Mutating a helical minibinder against a bacterial nucleoside deaminase

An arginine right next to the N-terminus was the most distinctive residue of this site on a bacterial nucleoside deaminase. With a nearby lysine, it formed a positive patch beside a largely hydrophobic stretch of strands and loop.

Target sequence: MRQAIKLAQQAVANGDHPFGALLVREGVVVLTAVNSVHTHHDLTRHAELNLVSQAAQRFSREFLAECTLVTSTEPCAMCAGAIYWSGISRVVFGCSAAALGTIAGGDFLIPCAEIFARGNRPVTVIGPMLVKEGTAVHQQYWPRLR

Starting binder, 84 residues: SEEARVLRELKETELAIGLLLADLAEATQEHKETLANAGRYSPGELAQARKDFADFMEEYTELMTGYEQRYGALQVELARVRAQ

In silico complex, binder last:
């Protein structure tokens, strides 16, 4: 989890939103991604979407089924759909969508577990985890924009 | 099935514990390196580093205690389900 939070801090240093994600298989980080909404001028370039897009090009669905996606913040509805479609079977998040909504405001704040539950393939969801550290990047970022 | 559900929840709990242990190892090493290089930091920077590590340890301890208790409860539930 701490590595995903450090990636979220790197995204801020790049001029993007504070979101980072990594893909783990058998205890090894095999891929990382950060939010690139501003640097790519694309509202869909969330950390999890970037991660899934890259992972799908590099790894088989069978490989991805053995992976865990570790992300600094609970995946939004868009990213949950991408994760499900990829075959990734486990998601671990730091800051919940509800907690982010309290800090940054927002809409469409659906727990990702509710989205995954609508599918026939089970996806394990663990979180929130390290809430103080995962929330801190959002508390430092979002109020500064106002 | 009930046994399949309990086995799945055990694996989820094991995953969470493993991730917390990895975070503990990283946080401990980072803090040890900071203290070993204390001469490179102001007194205020060192105070902040100690506070950050203490805050991590507090949340880590709370989470780990919860997952260890959950793991123990699931082991008891598994034994009960298998005895039916």

The binder's first helix ran from the target's strands to target R2 and K6, while its second helix lay against target M129 through K132. All structures and binding outcomes here were predicted by computer, and none was measured. Each design carried one binder mutation and was compared with the reference, meaning the best design up to that point.

1. A16->E ranked far worse than the starting design. The alanine, on the first helix, had only grazed target I126 and M129, and with glutamate the binder could not be placed reliably. A larger, charged side chain probably did not fit so close to these nonpolar residues.

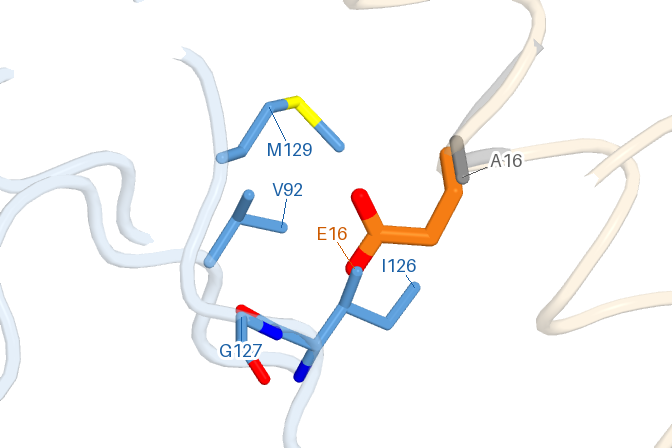
A16->E overlaid on the reference pose near target V92, I126 and M129, with the old side chain gray, the new one orange and target residues blue. Here and below, any dashes link polar atoms that lie close in one sampled model; the text goes by what most predictions agree on, which may be fewer bonds.

2. Y67->I came out behind in the prediction. From the second helix, the tyrosine had rested against target M129, whereas the isoleucine design had no dependable binding arrangement. Aromatic rings pair well with methionine, and a shorter, branched side chain may have failed to reach it.

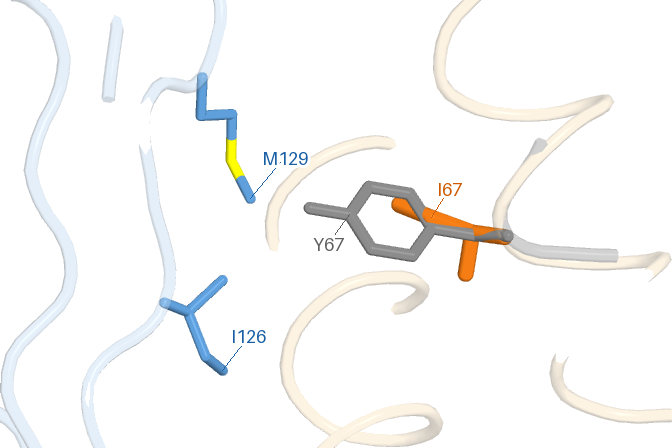
Y67->I with target I126 and M129.

3. With E26->L, the design ranked far worse. This first-helix glutamate had formed salt bridges with target R2 and K6, and the modelled complex became uncertain without it. Leucine offers no negative charge, which likely left the positive patch short of a partner.

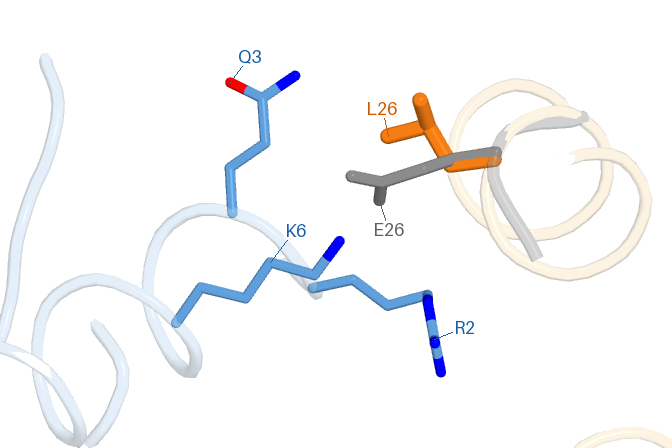
E26->L beside target R2, Q3 and K6.

4. D23->N was predicted to bind far more weakly. The aspartate, on the first helix, had hydrogen-bonded to the backbone of target M1 and R2 and touched target L130. Asparagine is nearly the same shape, yet gave no convincing complex, suggesting that negative charge mattered at the target's N-terminus.

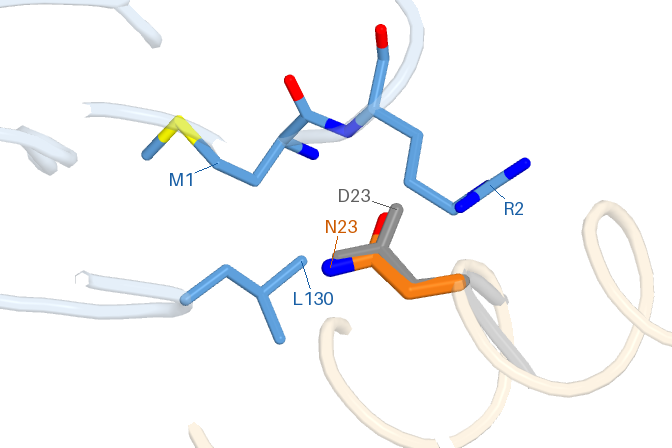
D23->N overlaid on the reference pose, with target M1, R2 and L130.

5. E58->Q ranked about level with the reference and was not kept. Neither side chain at this second-helix position made steady contact with the target, which probably explains why removing the charge mattered so little.

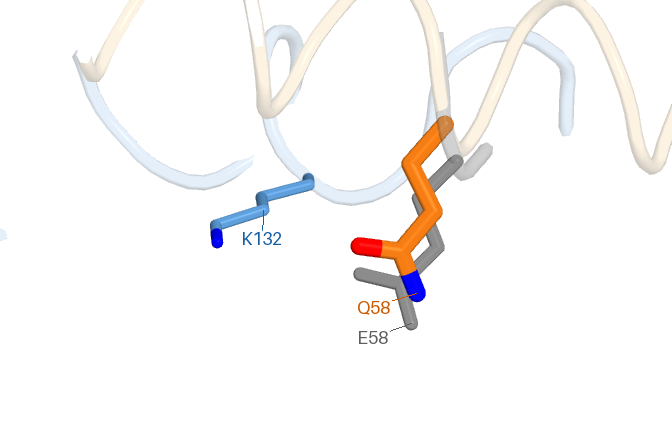
E58->Q shown with target K132.

6. L20->V fell far behind in the prediction. The first-helix leucine had lain against target M129, and the valine design found no trustworthy placement. Valine is shorter and less favorable in a helix, so it may have left a gap or unsettled the backbone.

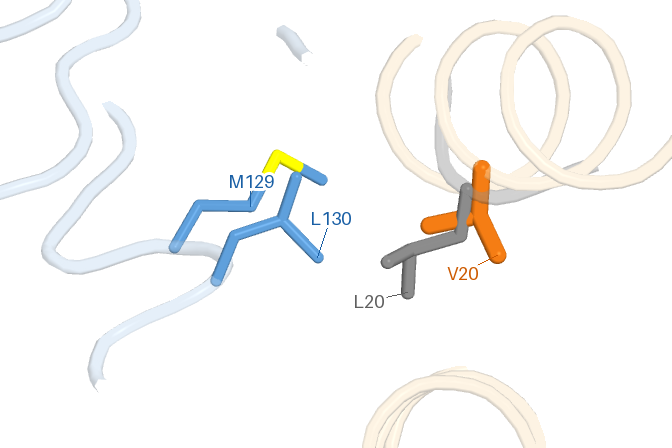
L20->V near target M129 and L130.

7. For L63->R, predicted binding was far weaker. Leucine had reached from the second helix to target L130, while arginine left the binder's position unresolved. A long, charged side chain was presumably hard to accommodate against this hydrophobic loop.

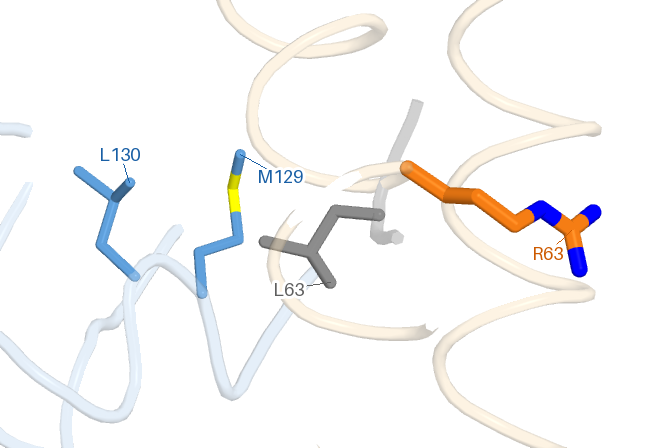
L63->R alongside target M129 and L130.

8. L20->Y ranked far worse. Leucine's contact with target M129 gave way to a complex too uncertain to interpret. Since both a smaller and a larger side chain had done badly, the position seemed to need a particular shape as well as hydrophobicity.

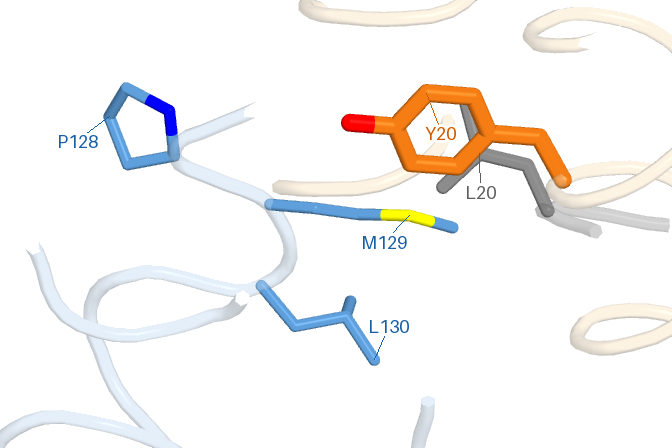
L20->Y with target P128, M129 and L130.

9. E12->I left the ranking essentially unchanged and was not carried forward. On the first helix, glutamate had touched target T124, and isoleucine reached target I126 as well. Elsewhere, binder E59 gained a hydrogen bond to the backbone of target L130, while binder L63 lost contact with that residue. These gains and losses may have offset each other.

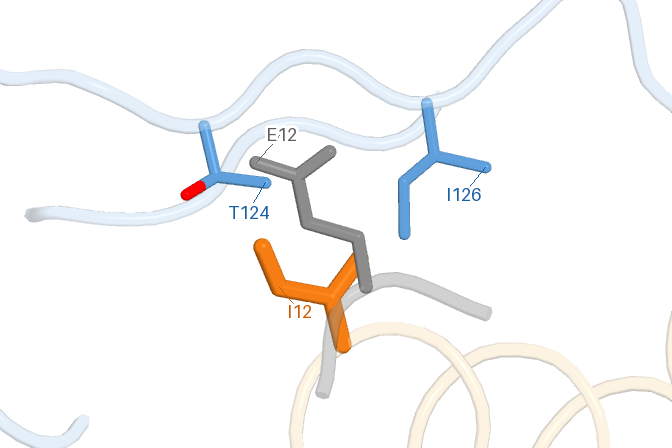
E12->I next to target T124 and I126.

10. The E59->K design came out far behind. This second-helix glutamate had lain along target L130, V131 and K132, hydrogen-bonding to the backbone of the last two. Lysine yielded no reliable complex, probably because its side chain cannot accept those bonds and would repel target K132.

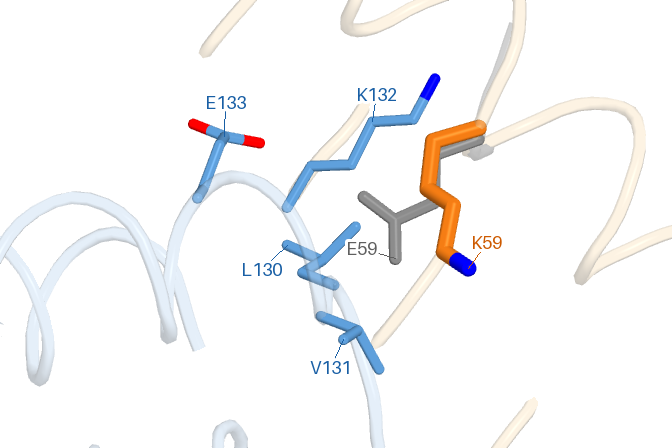
E59->K overlaid on the reference pose, with target L130 through E133.

11. E26->D ranked better, and this design became the reference. Aspartate kept the salt bridges to target R2 and K6, so the contacts alone did not explain the gain. Perhaps the shorter side chain gave up less freedom on binding. Together with the leucine result, this pointed to a need for negative charge here.

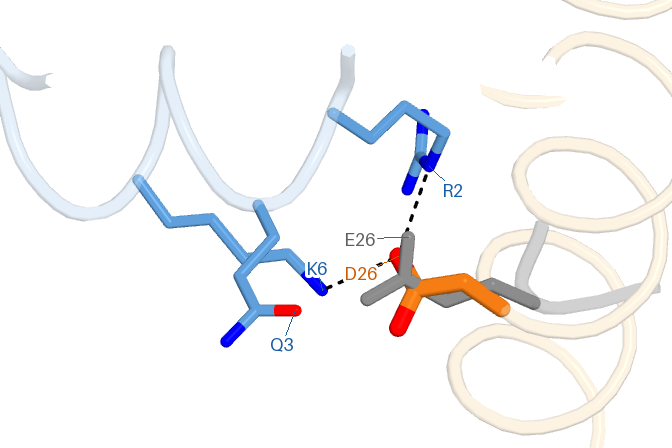
E26->D beside target R2, Q3 and K6.

12. F56->G, made on the reference carrying D26, was predicted to bind far more weakly. The ring had leaned from the second helix onto target R2 and L130, and the glycine design could not be positioned with confidence. Glycine removed that packing surface and may also have loosened the helix.

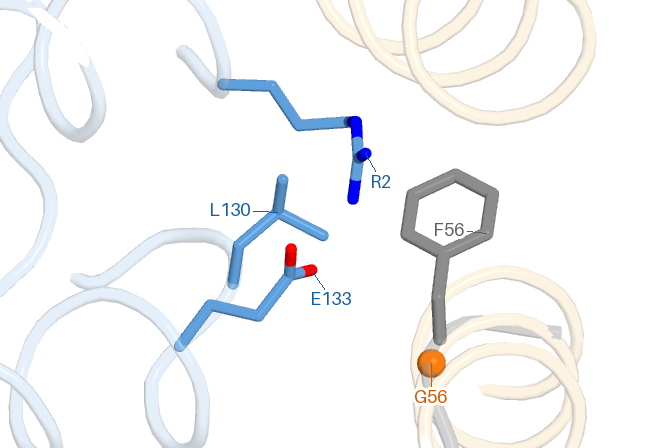
F56->G overlaid on the reference pose, with target R2, L130 and E133.

13. A16->E, now combined with D26, again ranked far worse. Alanine had brushed target I126 and M129, and glutamate once more left the complex uncertain. A light contact evidently did not mean there was room for a large, charged replacement.

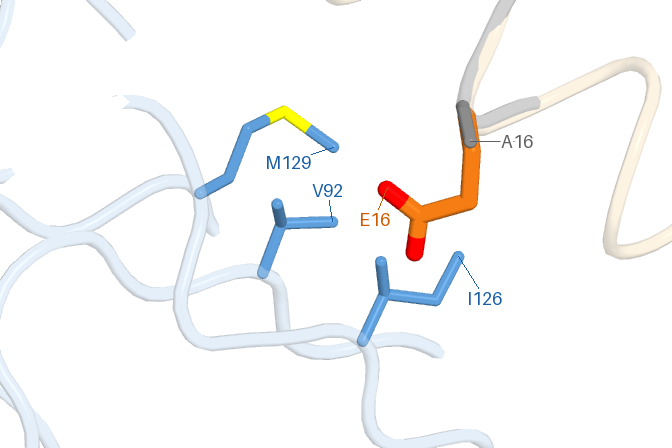
A16->E overlaid on the reference pose, with target V92, I126 and M129.

14. L15->G came out far behind the reference. This first-helix leucine had contacted T68, R90 and I126 on the target's strands, and no credible arrangement emerged with glycine. Losing the whole side chain likely cost both packing and helix stability.

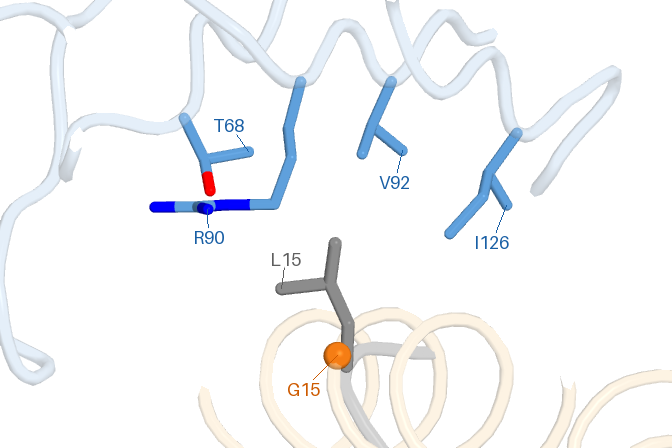
L15->G overlaid on the reference pose, with target T68, R90, V92 and I126.

15. Repeated on the D26 reference, L20->Y ranked far worse. Leucine had still rested on target M129, and tyrosine again gave no dependable placement. The gain at the positive patch apparently could not make up for a bulky ring beside the loop.

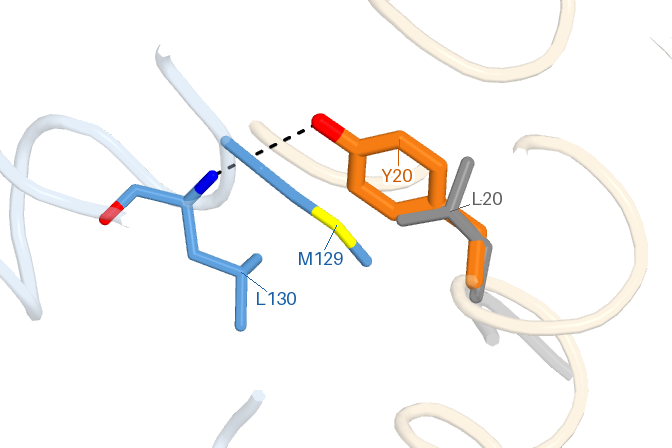
L20->Y near target M129 and L130.

16. L19->Q made predicted binding far weaker. From the first helix, leucine had nestled against target V70 and V92, whereas the glutamine complex was poorly defined. Valine side chains offer an amide no hydrogen bonds, so burying it there was probably costly.

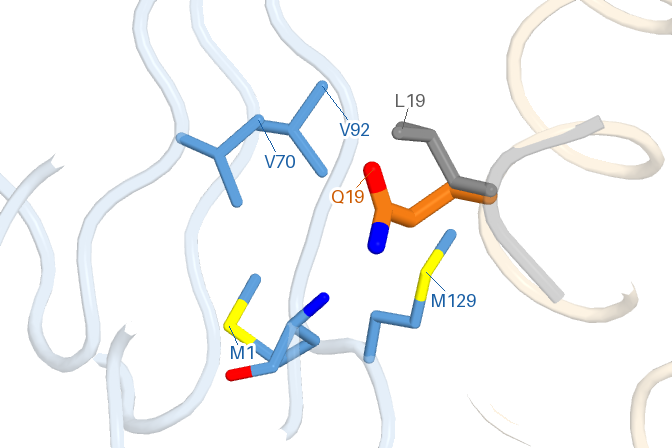
L19->Q overlaid on the reference pose, with target M1, V70, V92 and M129.

17. F56->W ranked worse. Tryptophan kept the contacts with target R2 and L130 and added a hydrogen bond to target E133, while binder L20 gained a contact with target L130. These additions did not explain the decline, though the larger ring may have strained the fit. Extra contacts were no guarantee of a better rank.

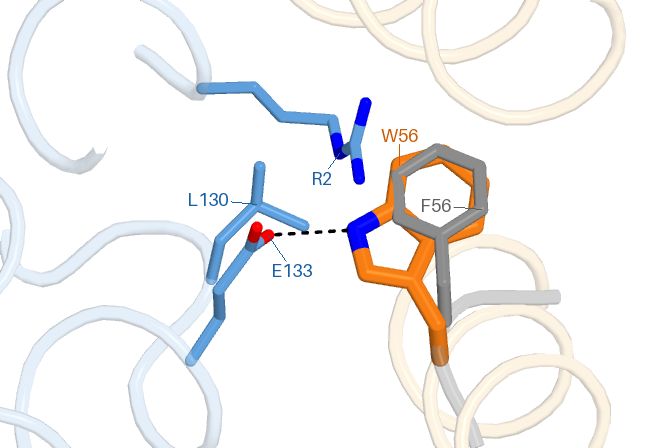
F56->W with target R2, L130 and E133.

18. L15->V came out ahead in the prediction and joined D26 in the reference. Leucine had touched target T68, R90 and I126, but valine touched only R90, so the contacts gave no clear reason for the gain. Given the glycine result, the position seemed to need some side chain, with a compact one fitting better.

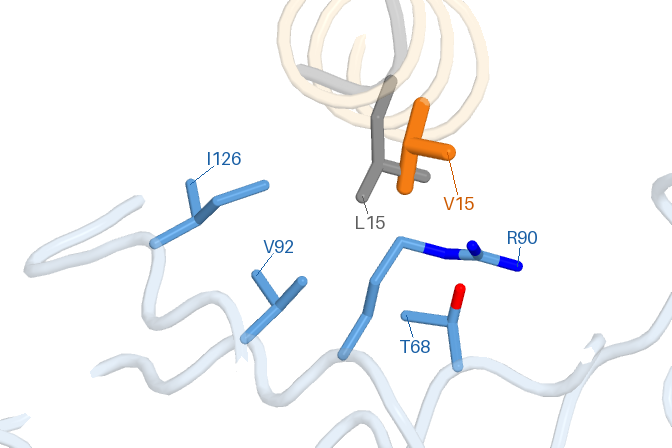
L15->V among target T68, R90, V92 and I126.

19. E12->D was predicted to bind far more tightly and became the reference. Aspartate retained glutamate's packing and hydrogen bond with target T124 and added a salt bridge to target R90. The shorter side chain probably placed its charge better. Glutamate had lacked this bridge, which may be why exchanging it for isoleucine in the starting design had changed little.

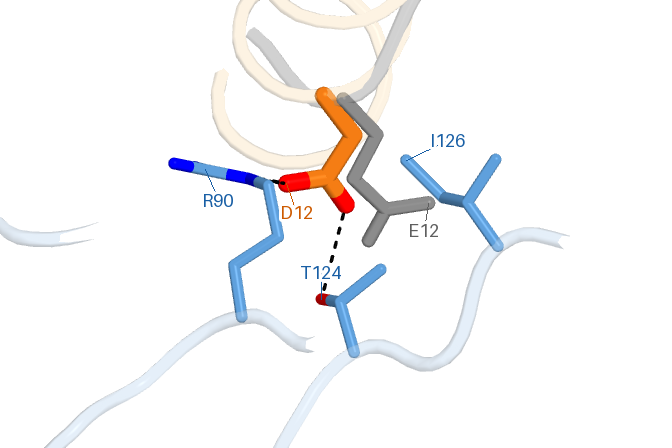
E12->D with target R90, T124 and I126.

The best design came from step 19. It carried E26->D, L15->V and E12->D, ranked far better than the start, and had a confidently predicted interface.

Final binder sequence: SEEARVLRELKDTEVAIGLLLADLADATQEHKETLANAGRYSPGELAQARKDFADFMEEYTELMTGYEQRYGALQVELARVRAQ

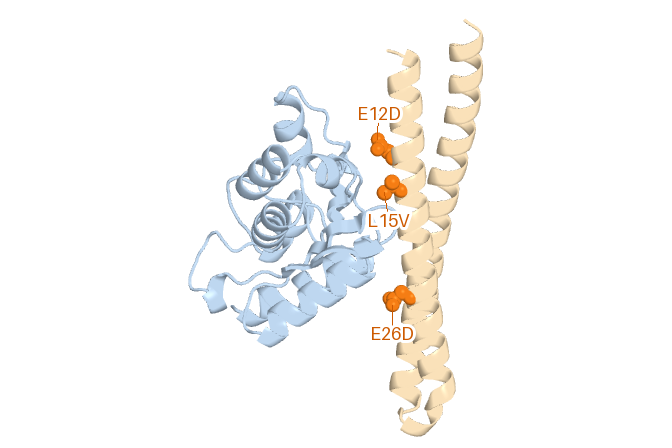
The whole final complex, with the target pale blue, the binder pale orange and the side chains that differ from the start as orange spheres.

Against this target, the predictions favored a closely fitted hydrophobic center bordered by acids. In the center, binder L19 met target V70 and V92, binder L20, L63 and Y67 gathered around target M129, and binder F56 lay against target R2 and L130. Among the side chains tried, the binder did best with leucine at 19, 20 and 63, phenylalanine at 56, tyrosine at 67, a compact valine at 15 and a small alanine at 16.

Around that center, binder D23 and E59 hydrogen-bonded to the target's backbone, binder D26 and the untested E30 paired with target R2 and K6, and binder D12 paired with target R90. Aspartate was favored over glutamate at both 12 and 26. The changes to avoid in the binder, as predicted, were neutralizing or reversing the acids at 23, 26 and 59, putting polar or charged groups at 16, 19 or 63, cutting 15 or 56 back to glycine, and altering the size and shape of the side chains at 20, 56 and 67.